Engineer: The target is an SseB protein N-terminal domain-containing protein from Cellulomonadaceae: MSTDQPTGDGLEGIEIPDDLSSLTGSADPSLAVIVTQIAGAQPLAAACSIAEISADAVPTEVGAVAVLADTKGDAPQKAVSALSQLVRGVPFVLVVKSGEQLTAFRWQDGAVEEELAPGLVLGGAPEVLEDLLVGDGDLSEIDGVVASGSVSRWKAMRQLTAAARKARKK

The starting design is an 84-residue minibinder: QFAAFFLFLLANGLGPEQEEVVDYFLDEFLDIFDDYDDDDEIEEKFKELFEKNQDVFQELLKDNPEAKKAFKDFFKKFFGIEID

Structure prediction before any mutation:
């Protein structure tokens, strides 16, 4: 009954199969991941929890990868912006898959720094990331995944605060 | 937003002469995390810590007007408290 949306619904009684997001020229992304150099799924999930990003943190041998829950519109760009502002001074690569097409952008400190060729990103990617992006990888079958929603925001802050304290004490 | 702003201050906004103050607050933050496990209690204790030390934070950020504005905006947004 109260399904009326403020998205300019002037012609009611017709099912709305064409939302405005599909008219913006962006394909519906099926996958969005943030490739990081963070050394484990738990710390990445914690950072995502602090940044209020809903994601599954996937461990890899070269750094954890955040598989974003919200892939619609500009949600992936907002997520990598927030994450890169939280963890400054290091690069993050946002990879978005729309259909069979991949785009990759390197972010740092809340801003896009450059577009990367997807082949470059895949050439350096660990097997689990390559399987997710171009293979038949299934996130539900990967061991060691940590959901950001399973990490208390304040407990995640404790971990980052302790790490910052340790890094400053030598 | 609170955590992002806080970690931004720790990582990017402070010079070497402010290291003792940063270390003090990191220790105070860890004490709160050690003493409390409930998210609502932790938030309340952080709010008390920031309110008690508003003048210290303003002095800490006096030479960084962008960080001072961000701290003021964050403090108003997160705690509902306006600081100068």
């Amino acid at each position: 009954m109260s399904t009326d949306q403020p998205t300019g619904d002037g012609l009611e009684g017709i099912e709305i199969p064409d939302d405005l997001s599909s008219l913006t020229g962006s394909a519906d992304p099926s996958l969005a991941v943030i490739v990081t150099q963070i050394a484990g799924a738990q710390p990445l999930a914690a950072a995502c929890s602090i940044a209020e990003i809903s994601a599954d943190a996937v461990p890899t041998e070269v750094g954890a990868v955040a598989v974003l829950a919200d892939t619609k519109g500009d949600a992936p760009q907002k997520a990598v912006s927030a994450l890169s502002q939280l963890v400054r001074g290091v690069p993050f690569v946002l990879v978005v898959k729309s259909g069979e097409q991949l785009t990759a952008f390197r972010w740092q400190d809340g801003a896009v720094e450059e577009e990367l060729a997807p082949g470059l990103v895949l050439g350096g990617a660990p097997e689990v990331l390559e399987d997710l992006l171009v293979g038949d990888g299934d996130l539900s079958e990967i061991d060691g995944v940590v959901a950001s929603g399973s990490v208390s925001r304040w407990k995640a802050m404790r971990q980052l605060t302790a790490a910052a304290r340790k890094a400053r004490k030598k | 937003q609170f955590a992002a702003f806080f970690l931004f201050l720790l990582a990017n906004g402070l010079g070497p002469e402010q290291e003792e103050v940063v270390d003090y607050f990191l220790d105070e933050f860890l004490d709160i995390f050690d003493d409390y496990d409930d998210d609502d209690e932790i938030e309340e204790k952080f709010k008390e810590l920031f309110e008690k030390n508003q003048d210290v934070f303003q002095e800490l950020l006096k030479d960084n007007p962008e960080a001072k504005k961000a701290f003021k905006d964050f403090f108003k947004k997160f705690f509902g408290i306006e600081i100068d």

What is the site like?

Analyst: It includes the target's helical stretch from R153 to R168, which mixes arginines with hydrophobic residues, along with I50 to E52, residues between A82 and R88, and D109. All structures and binding outcomes here are computed, with no experiment behind them. The starting design has no reliably predicted position on the target.

Engineer: Do V22→I, L26→M, D34→N and E43→Q together improve, impair or maintain binding?

Analyst: They likely impair it. E43 is in binder helix 3 and the rest are in helix 2. The mutations remove two negative charges and reshape two hydrophobic side chains, but neither design docks convincingly, so contacts can't explain the loss. The start remains the running best.

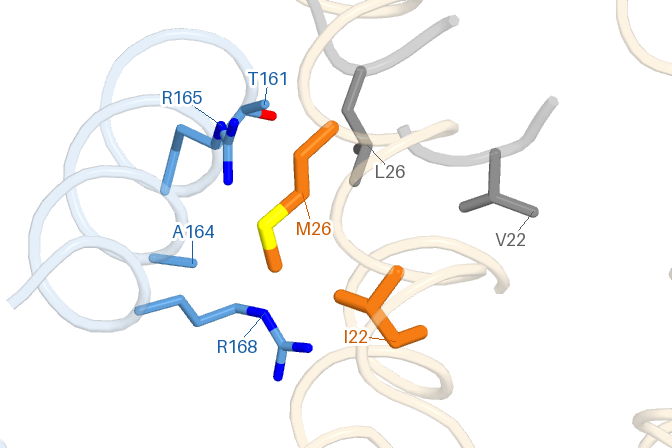
L26→M and V22→I with target T161, A164, R165 and R168; old side chains are gray, new ones orange and target residues blue. The close-ups each come from a single predicted structure, whose polar contacts are dashed; the description keeps to bonds found in a majority of the models.

Engineer: What is the impact of Q1→S with D31→E?

Analyst: Predicted binding strength is about the same. The N-terminal residue stays polar and the helix 2 residue stays acidic. There is still no dependable binding mode, and neither mutation is kept.

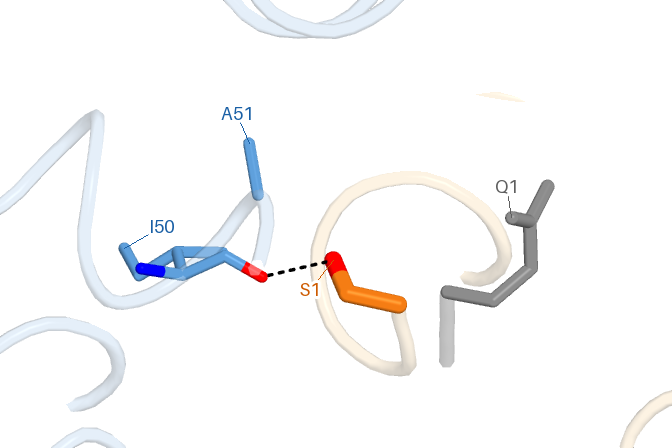
Q1→S with target I50 and A51.

Engineer: I only have budget for mutants that improve binding. Does E19→N with F33→H qualify?

Analyst: It doesn't; predicted binding goes down. Helix 2 loses a charge and trades a hydrophobic ring for a more polar one. With placement uncertain before and after, I can't trace the cause.

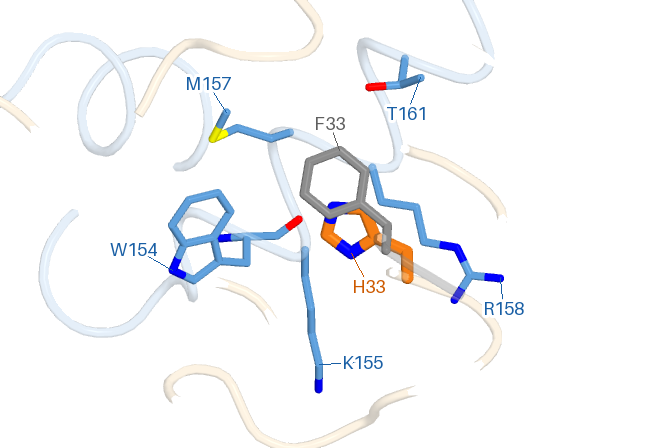
F33→H with target W154, M157, R158 and T161.

Engineer: Would I regret ordering D73→Y with F78→M?

Analyst: No, the pair is predicted to improve binding, and it becomes the running best. The binder now has a defined position, with both residues on helix 4. Y73 lies against target A82, Q85 and L86, while M78 nestles among target I50, R153, W154 and M157. Tyrosine plausibly covers nonpolar surface that suits aspartate poorly, and flexible methionine may fit where a rigid ring doesn't. Their separate contributions are unknown.

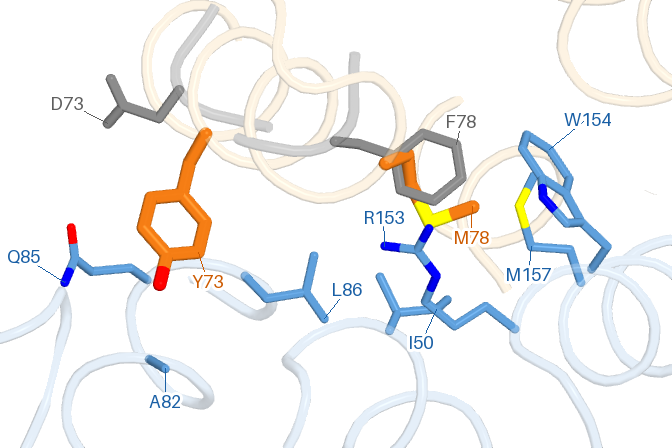
F78→M and D73→Y with target I50, L86, W154 and M157, the old binder overlaid on the new pose.

Engineer: Is A3→Y with L26→R tolerated without loss of affinity?

Analyst: No, predicted affinity falls, and the docking becomes uncertain again. A3, in the N-terminal loop, has no consistent target contact. L26 on helix 2 rests against target A164, R165 and R168, so arginine there would put a positive charge beside two others. That may hurt, though the bulky tyrosine could too.

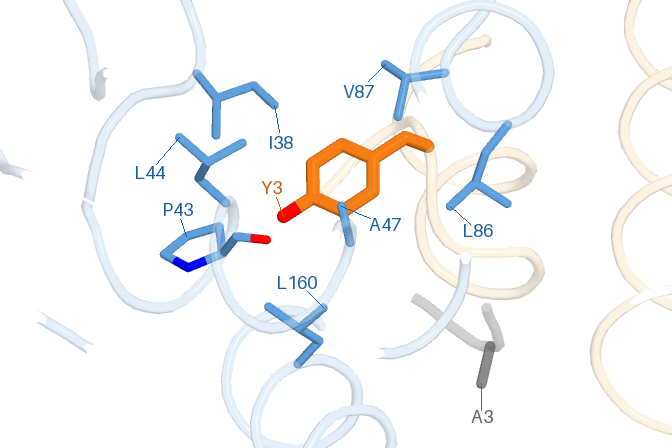
A3→Y with target P43, L86, V87 and L160, the mutant overlaid on the earlier pose.

Engineer: Which way does binding go with L26→A and D37→E?

Analyst: It likely weakens, and no clear pose survives. Loop residue D37 only grazes target R158, and glutamate keeps its charge. I suspect L26 more, since alanine offers much less surface to target A164 and the arginine stems. Leucine's shape may matter, although no mutant changes it alone.

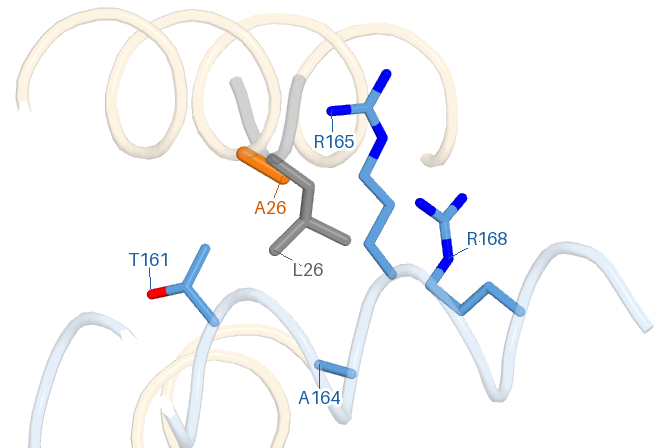
L26→A with target A164, R165 and R168.

Engineer: What do Q1→Y and F5→W do to binding strength?

Analyst: It is predicted to decrease, with the binder no longer reliably placed. Q1 has no regular partner, whereas F5 on helix 1 sits against target L86 and V87. Tryptophan may be too large there, but the terminal tyrosine isn't ruled out.

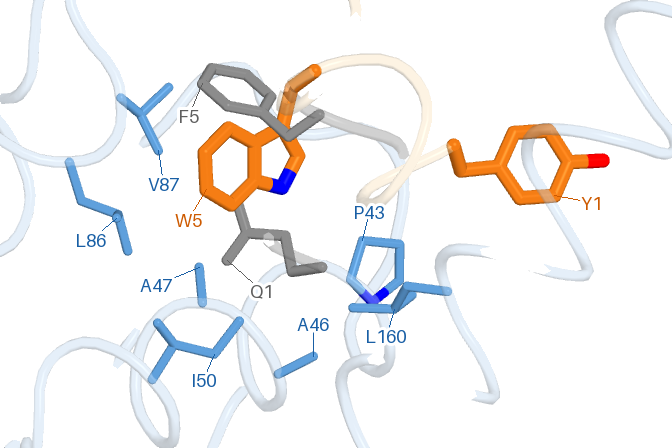
F5→W and Q1→Y with target I50, L86, V87 and L160.

Engineer: Does the combination of D23→I, L30→F, F33→E and E66→Y earn a place in my budget?

Analyst: It doesn't; computed binding drops and the pose becomes doubtful. In the running best, helix 2 pairs D23 with target R168, sets L30 against target T161, A162 and R165, and sets F33 against target W154, M157 and R158. E66 on helix 4 forms a salt bridge with target R88. The mutant removes both ion pairs, enlarges L30 and puts a charge on a largely hydrophobic patch. Any of these could contribute.

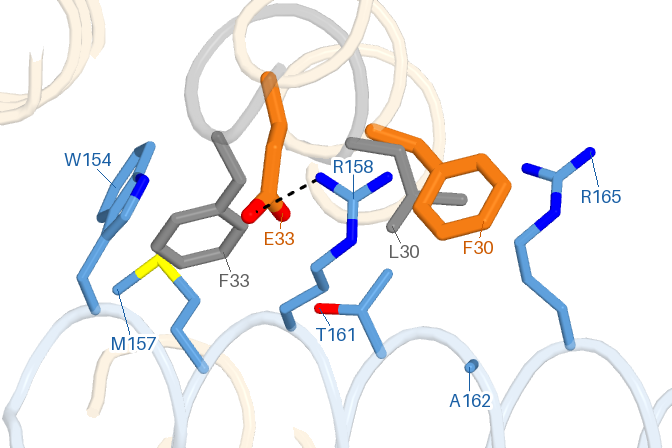
F33→E and L30→F with target W154, M157, T161 and R165.

Engineer: Would I regret F5→A with F33→V?

Analyst: Probably; modelled binding gets worse, with no trustworthy pose. Both residues stay nonpolar but shrink, giving up the rings that touch target L86 and V87 on one side and W154, M157 and R158 on the other. Histidine, glutamate and valine at binder position 33 all appear in poorer mutants, which suggests a preference for a large hydrophobic residue without isolating it.

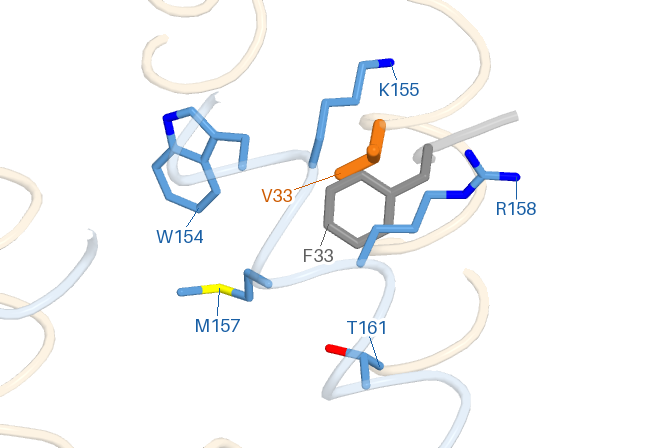
F33→V with target W154, M157, R158 and T161.

Engineer: Are A3→G, A4→F, L10→A and L14→Y tolerated together?

Analyst: Yes, and predicted affinity even improves, so all four enter the running best. They lie in helix 1 and its flanking loops, and none of the original residues holds a lasting target contact. Afterwards only F4 does, against target L160. That hydrophobic contact is a plausible gain, though the others might help by changing how the segment folds.

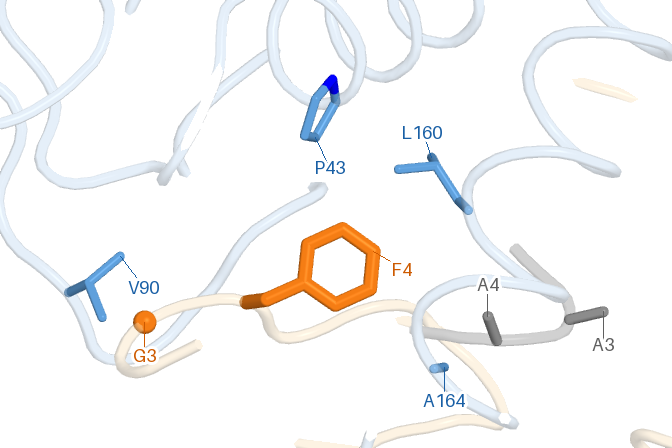
A4→F and A3→G with target P43, V90, L160 and A164, the old binder overlaid on the new pose.

Engineer: What is your estimate for F2→L, D23→L, I42→V and A70→S?

Analyst: They likely impair binding. D23 now has salt bridges to target R165 and R168, while leucine merely leans on R168, so losing a polar partner for the arginines may be the cost. Loop residue 2 makes only glancing contacts either way, and position 42 on helix 3 still meets target W154. On helix 4, A70's packing against target R88 gives way to light contacts from serine. Binder L26 picks up target A164, but the running best stands.

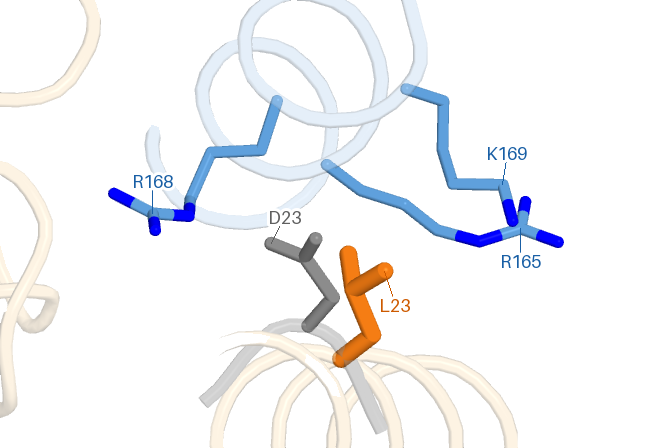
D23→L with target R165, R168 and K169.

Engineer: What is the impact of L9→M with D23→N?

Analyst: Predicted binding strength is essentially unaffected, and neither is kept. Position 9 on helix 1 stays clear of the target. N23 gives up the salt bridges but hydrogen-bonds to target R168. Set beside the isoleucine and leucine mutants, this suggests that polarity matters more than charge here.

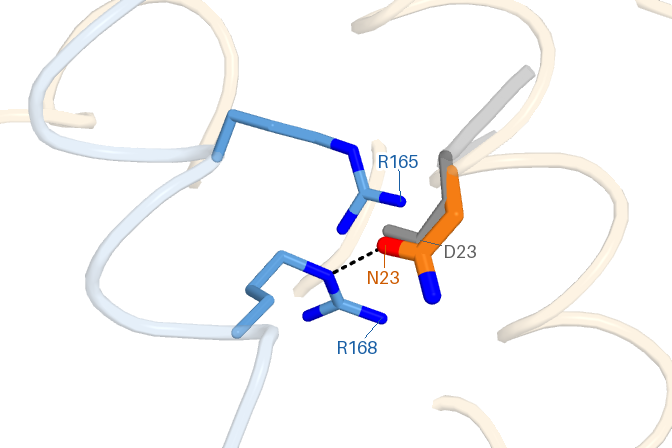
D23→N with target R165 and R168.

Engineer: Does F5→M with F6→N qualify as an improvement?

Analyst: It doesn't; predicted binding is flat. On helix 1, F6 loses its packing against target M157, and asparagine only skims target L86, V87 and R88. Meanwhile position 5 goes from brushing target L86 to sitting against L160, and binder L26 gains target A164. Gains and losses may cancel, so the running best keeps both phenylalanines.

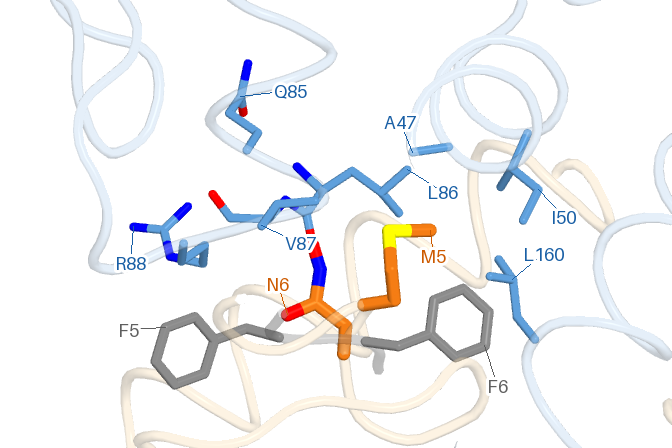
F5→M and F6→N with target L86, V87, R88 and L160.

Engineer: Is N12→D with A70→S something I'd regret ordering?

Analyst: No, predicted binding improves greatly, making this the running best. S70 trades alanine's packing against target R88 for a hydrogen bond to the backbone of target L86. In the loop after helix 1, N12 has no stable contact, and D12 just reaches target R168, whose charge it complements. Elsewhere, binder G3 forms a backbone-to-backbone hydrogen bond with target R88, F4 gains target V87, and A10 gains target A164. The N-terminal segment seems better seated. A70→S also appears in an earlier, poorer mutant without its hydrogen bond, so I can't credit serine alone.

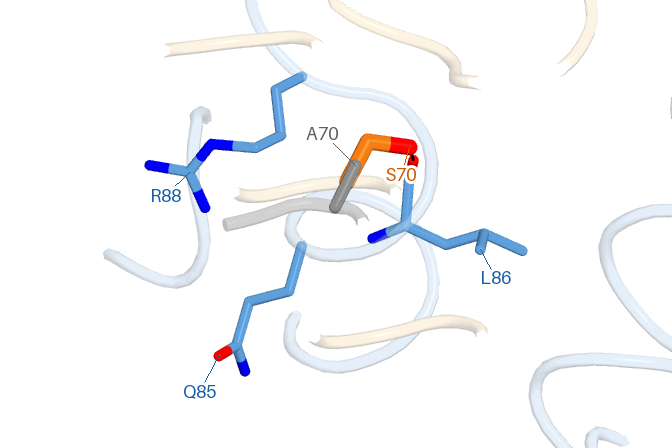
A70→S with target Q85, L86 and R88.

Engineer: Is E66→H with F74→E tolerated?

Analyst: No, predicted affinity falls sharply. Both helix 4 positions lose touch with the target: E66 gives up its salt bridge to target R88, and F74 its packing against target I50 and M157. The binder shifts, with F2 moving onto target R153, W154 and M157, while G3 and F4 lose their hold on target L86 to R88. Burying glutamate against hydrophobic residues is costly, so I suspect F74→E most.

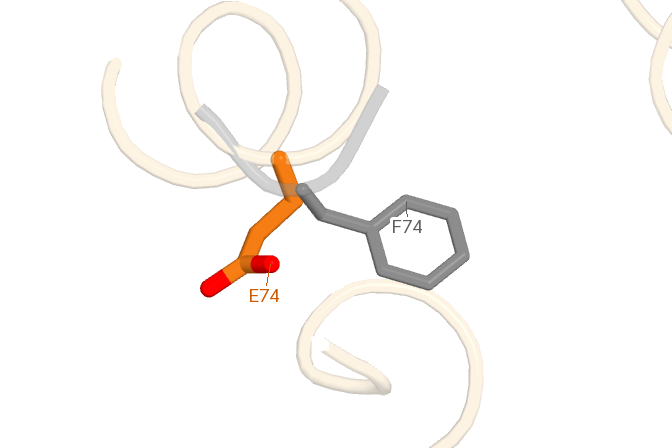
F74→E, with the old binder overlaid on the new pose.

Engineer: Do A11→L, E19→Q, E43→V and E66→D improve, impair or maintain binding?

Analyst: They likely impair it severely. Loop residue 11 loses its backbone hydrogen bond to target R168. Q19 on helix 2 keeps its own backbone bond to that arginine but can't form the salt bridge. V43 still touches target W154. The shorter D66 loses the bridge to target R88 while staying near the like-charged target D109. Despite some new contacts, binder F4 loses target L86, and F6 and F46 lose target M157. A weaker grip on R168 may be part of the explanation.

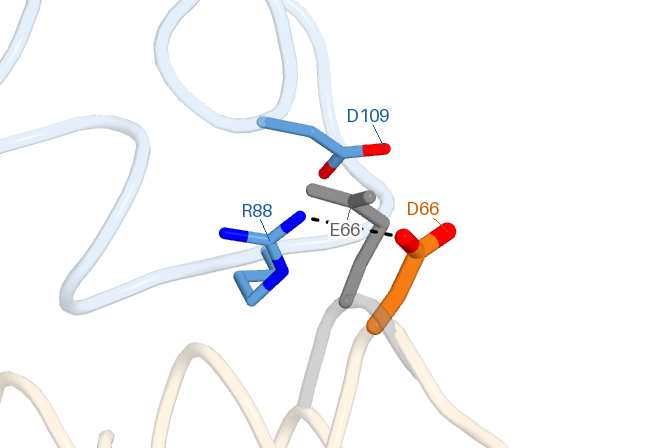
E66→D with target R88 and D109, the old binder overlaid on the new pose.

Engineer: How do V22→I and K77→I affect binding strength?

Analyst: It is predicted to stay about level, and neither is kept. I22 rests on target R168 as valine does. On helix 4, I77 loses lysine's salt bridge to target E52 but retains the packing against target I50 and A51 and the backbone hydrogen bond to target R153. Binder F74 gains target L86, while F29 and M78 lose target M157. The lysine's charge looks dispensable.

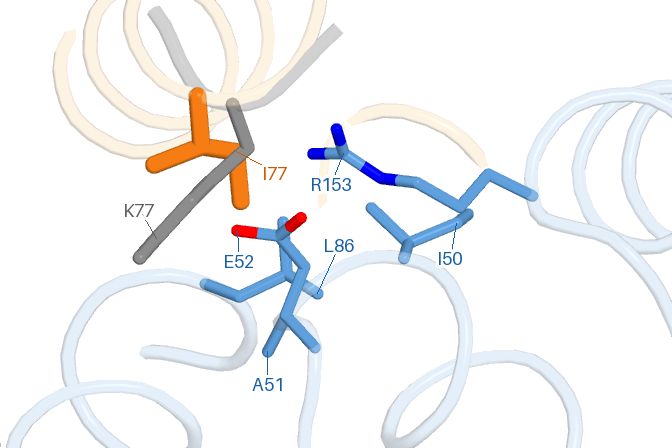
K77→I with target I50, A51, E52 and R153.

Engineer: Does E43→K with E66→D make the budget?

Analyst: It doesn't; computed binding is flat, and the running best stays. K43 still lies against target W154 despite the charge reversal. D66 touches target R88 without a salt bridge, binder S70 gains packing on that arginine, and F29 loses target M157. The E66 bridge therefore seems optional, which points to the accompanying mutations in the earlier large losses.

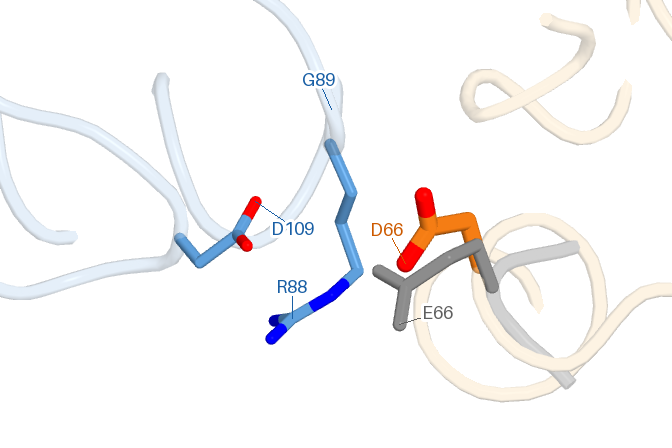
E66→D with target R88, G89 and D109.

Engineer: Which design is best overall?

Analyst: The one carrying A3→G, A4→F, L10→A, N12→D, L14→Y, A70→S, D73→Y and F78→M. It has a confidently modelled interface and is predicted to bind far better than the start.

Its sequence is: QFGFFFLFLAADGYGPEQEEVVDYFLDEFLDIFDDYDDDDEIEEKFKELFEKNQDVFQELLKDNPEAKKSFKYFFKKMFGIEID

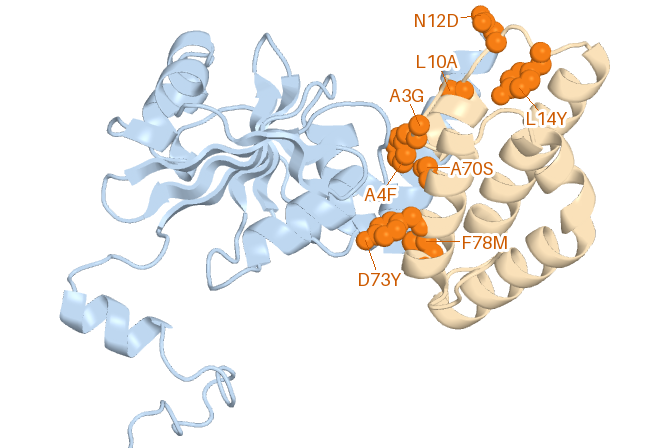
The final complex, with the target pale blue, the binder pale orange and side chains that differ from the start as orange spheres.

Engineer: What does this target want from a binder?

Analyst: The predictions favor broad hydrophobic cover with polar anchors at its edges. Binder F33, F46, F74 and M78 surround target W154 and M157, with F74 and M78 also reaching I50. Aromatic Y73 and F4 cover target L86, and F4 extends to V87 and L160. Binder L26 and L30 supply medium-sized nonpolar side chains along target T161 to R165.

Around that core, they favor acidic or hydrogen-bonding partners for target R165 and R168, provided by binder E19, D23, D27 and the A11 backbone. Small binder residues, S70 and G3, hydrogen-bond to the target backbone at L86 and R88. The particular charges at binder 43, 66 and 77 appear negotiable.

Avoid charge at binder 26, 33 or 74, shrinking L26 or F33, and hydrophobic replacements for D23. Every mutant combines mutations, so these preferences remain inferences from predicted binding.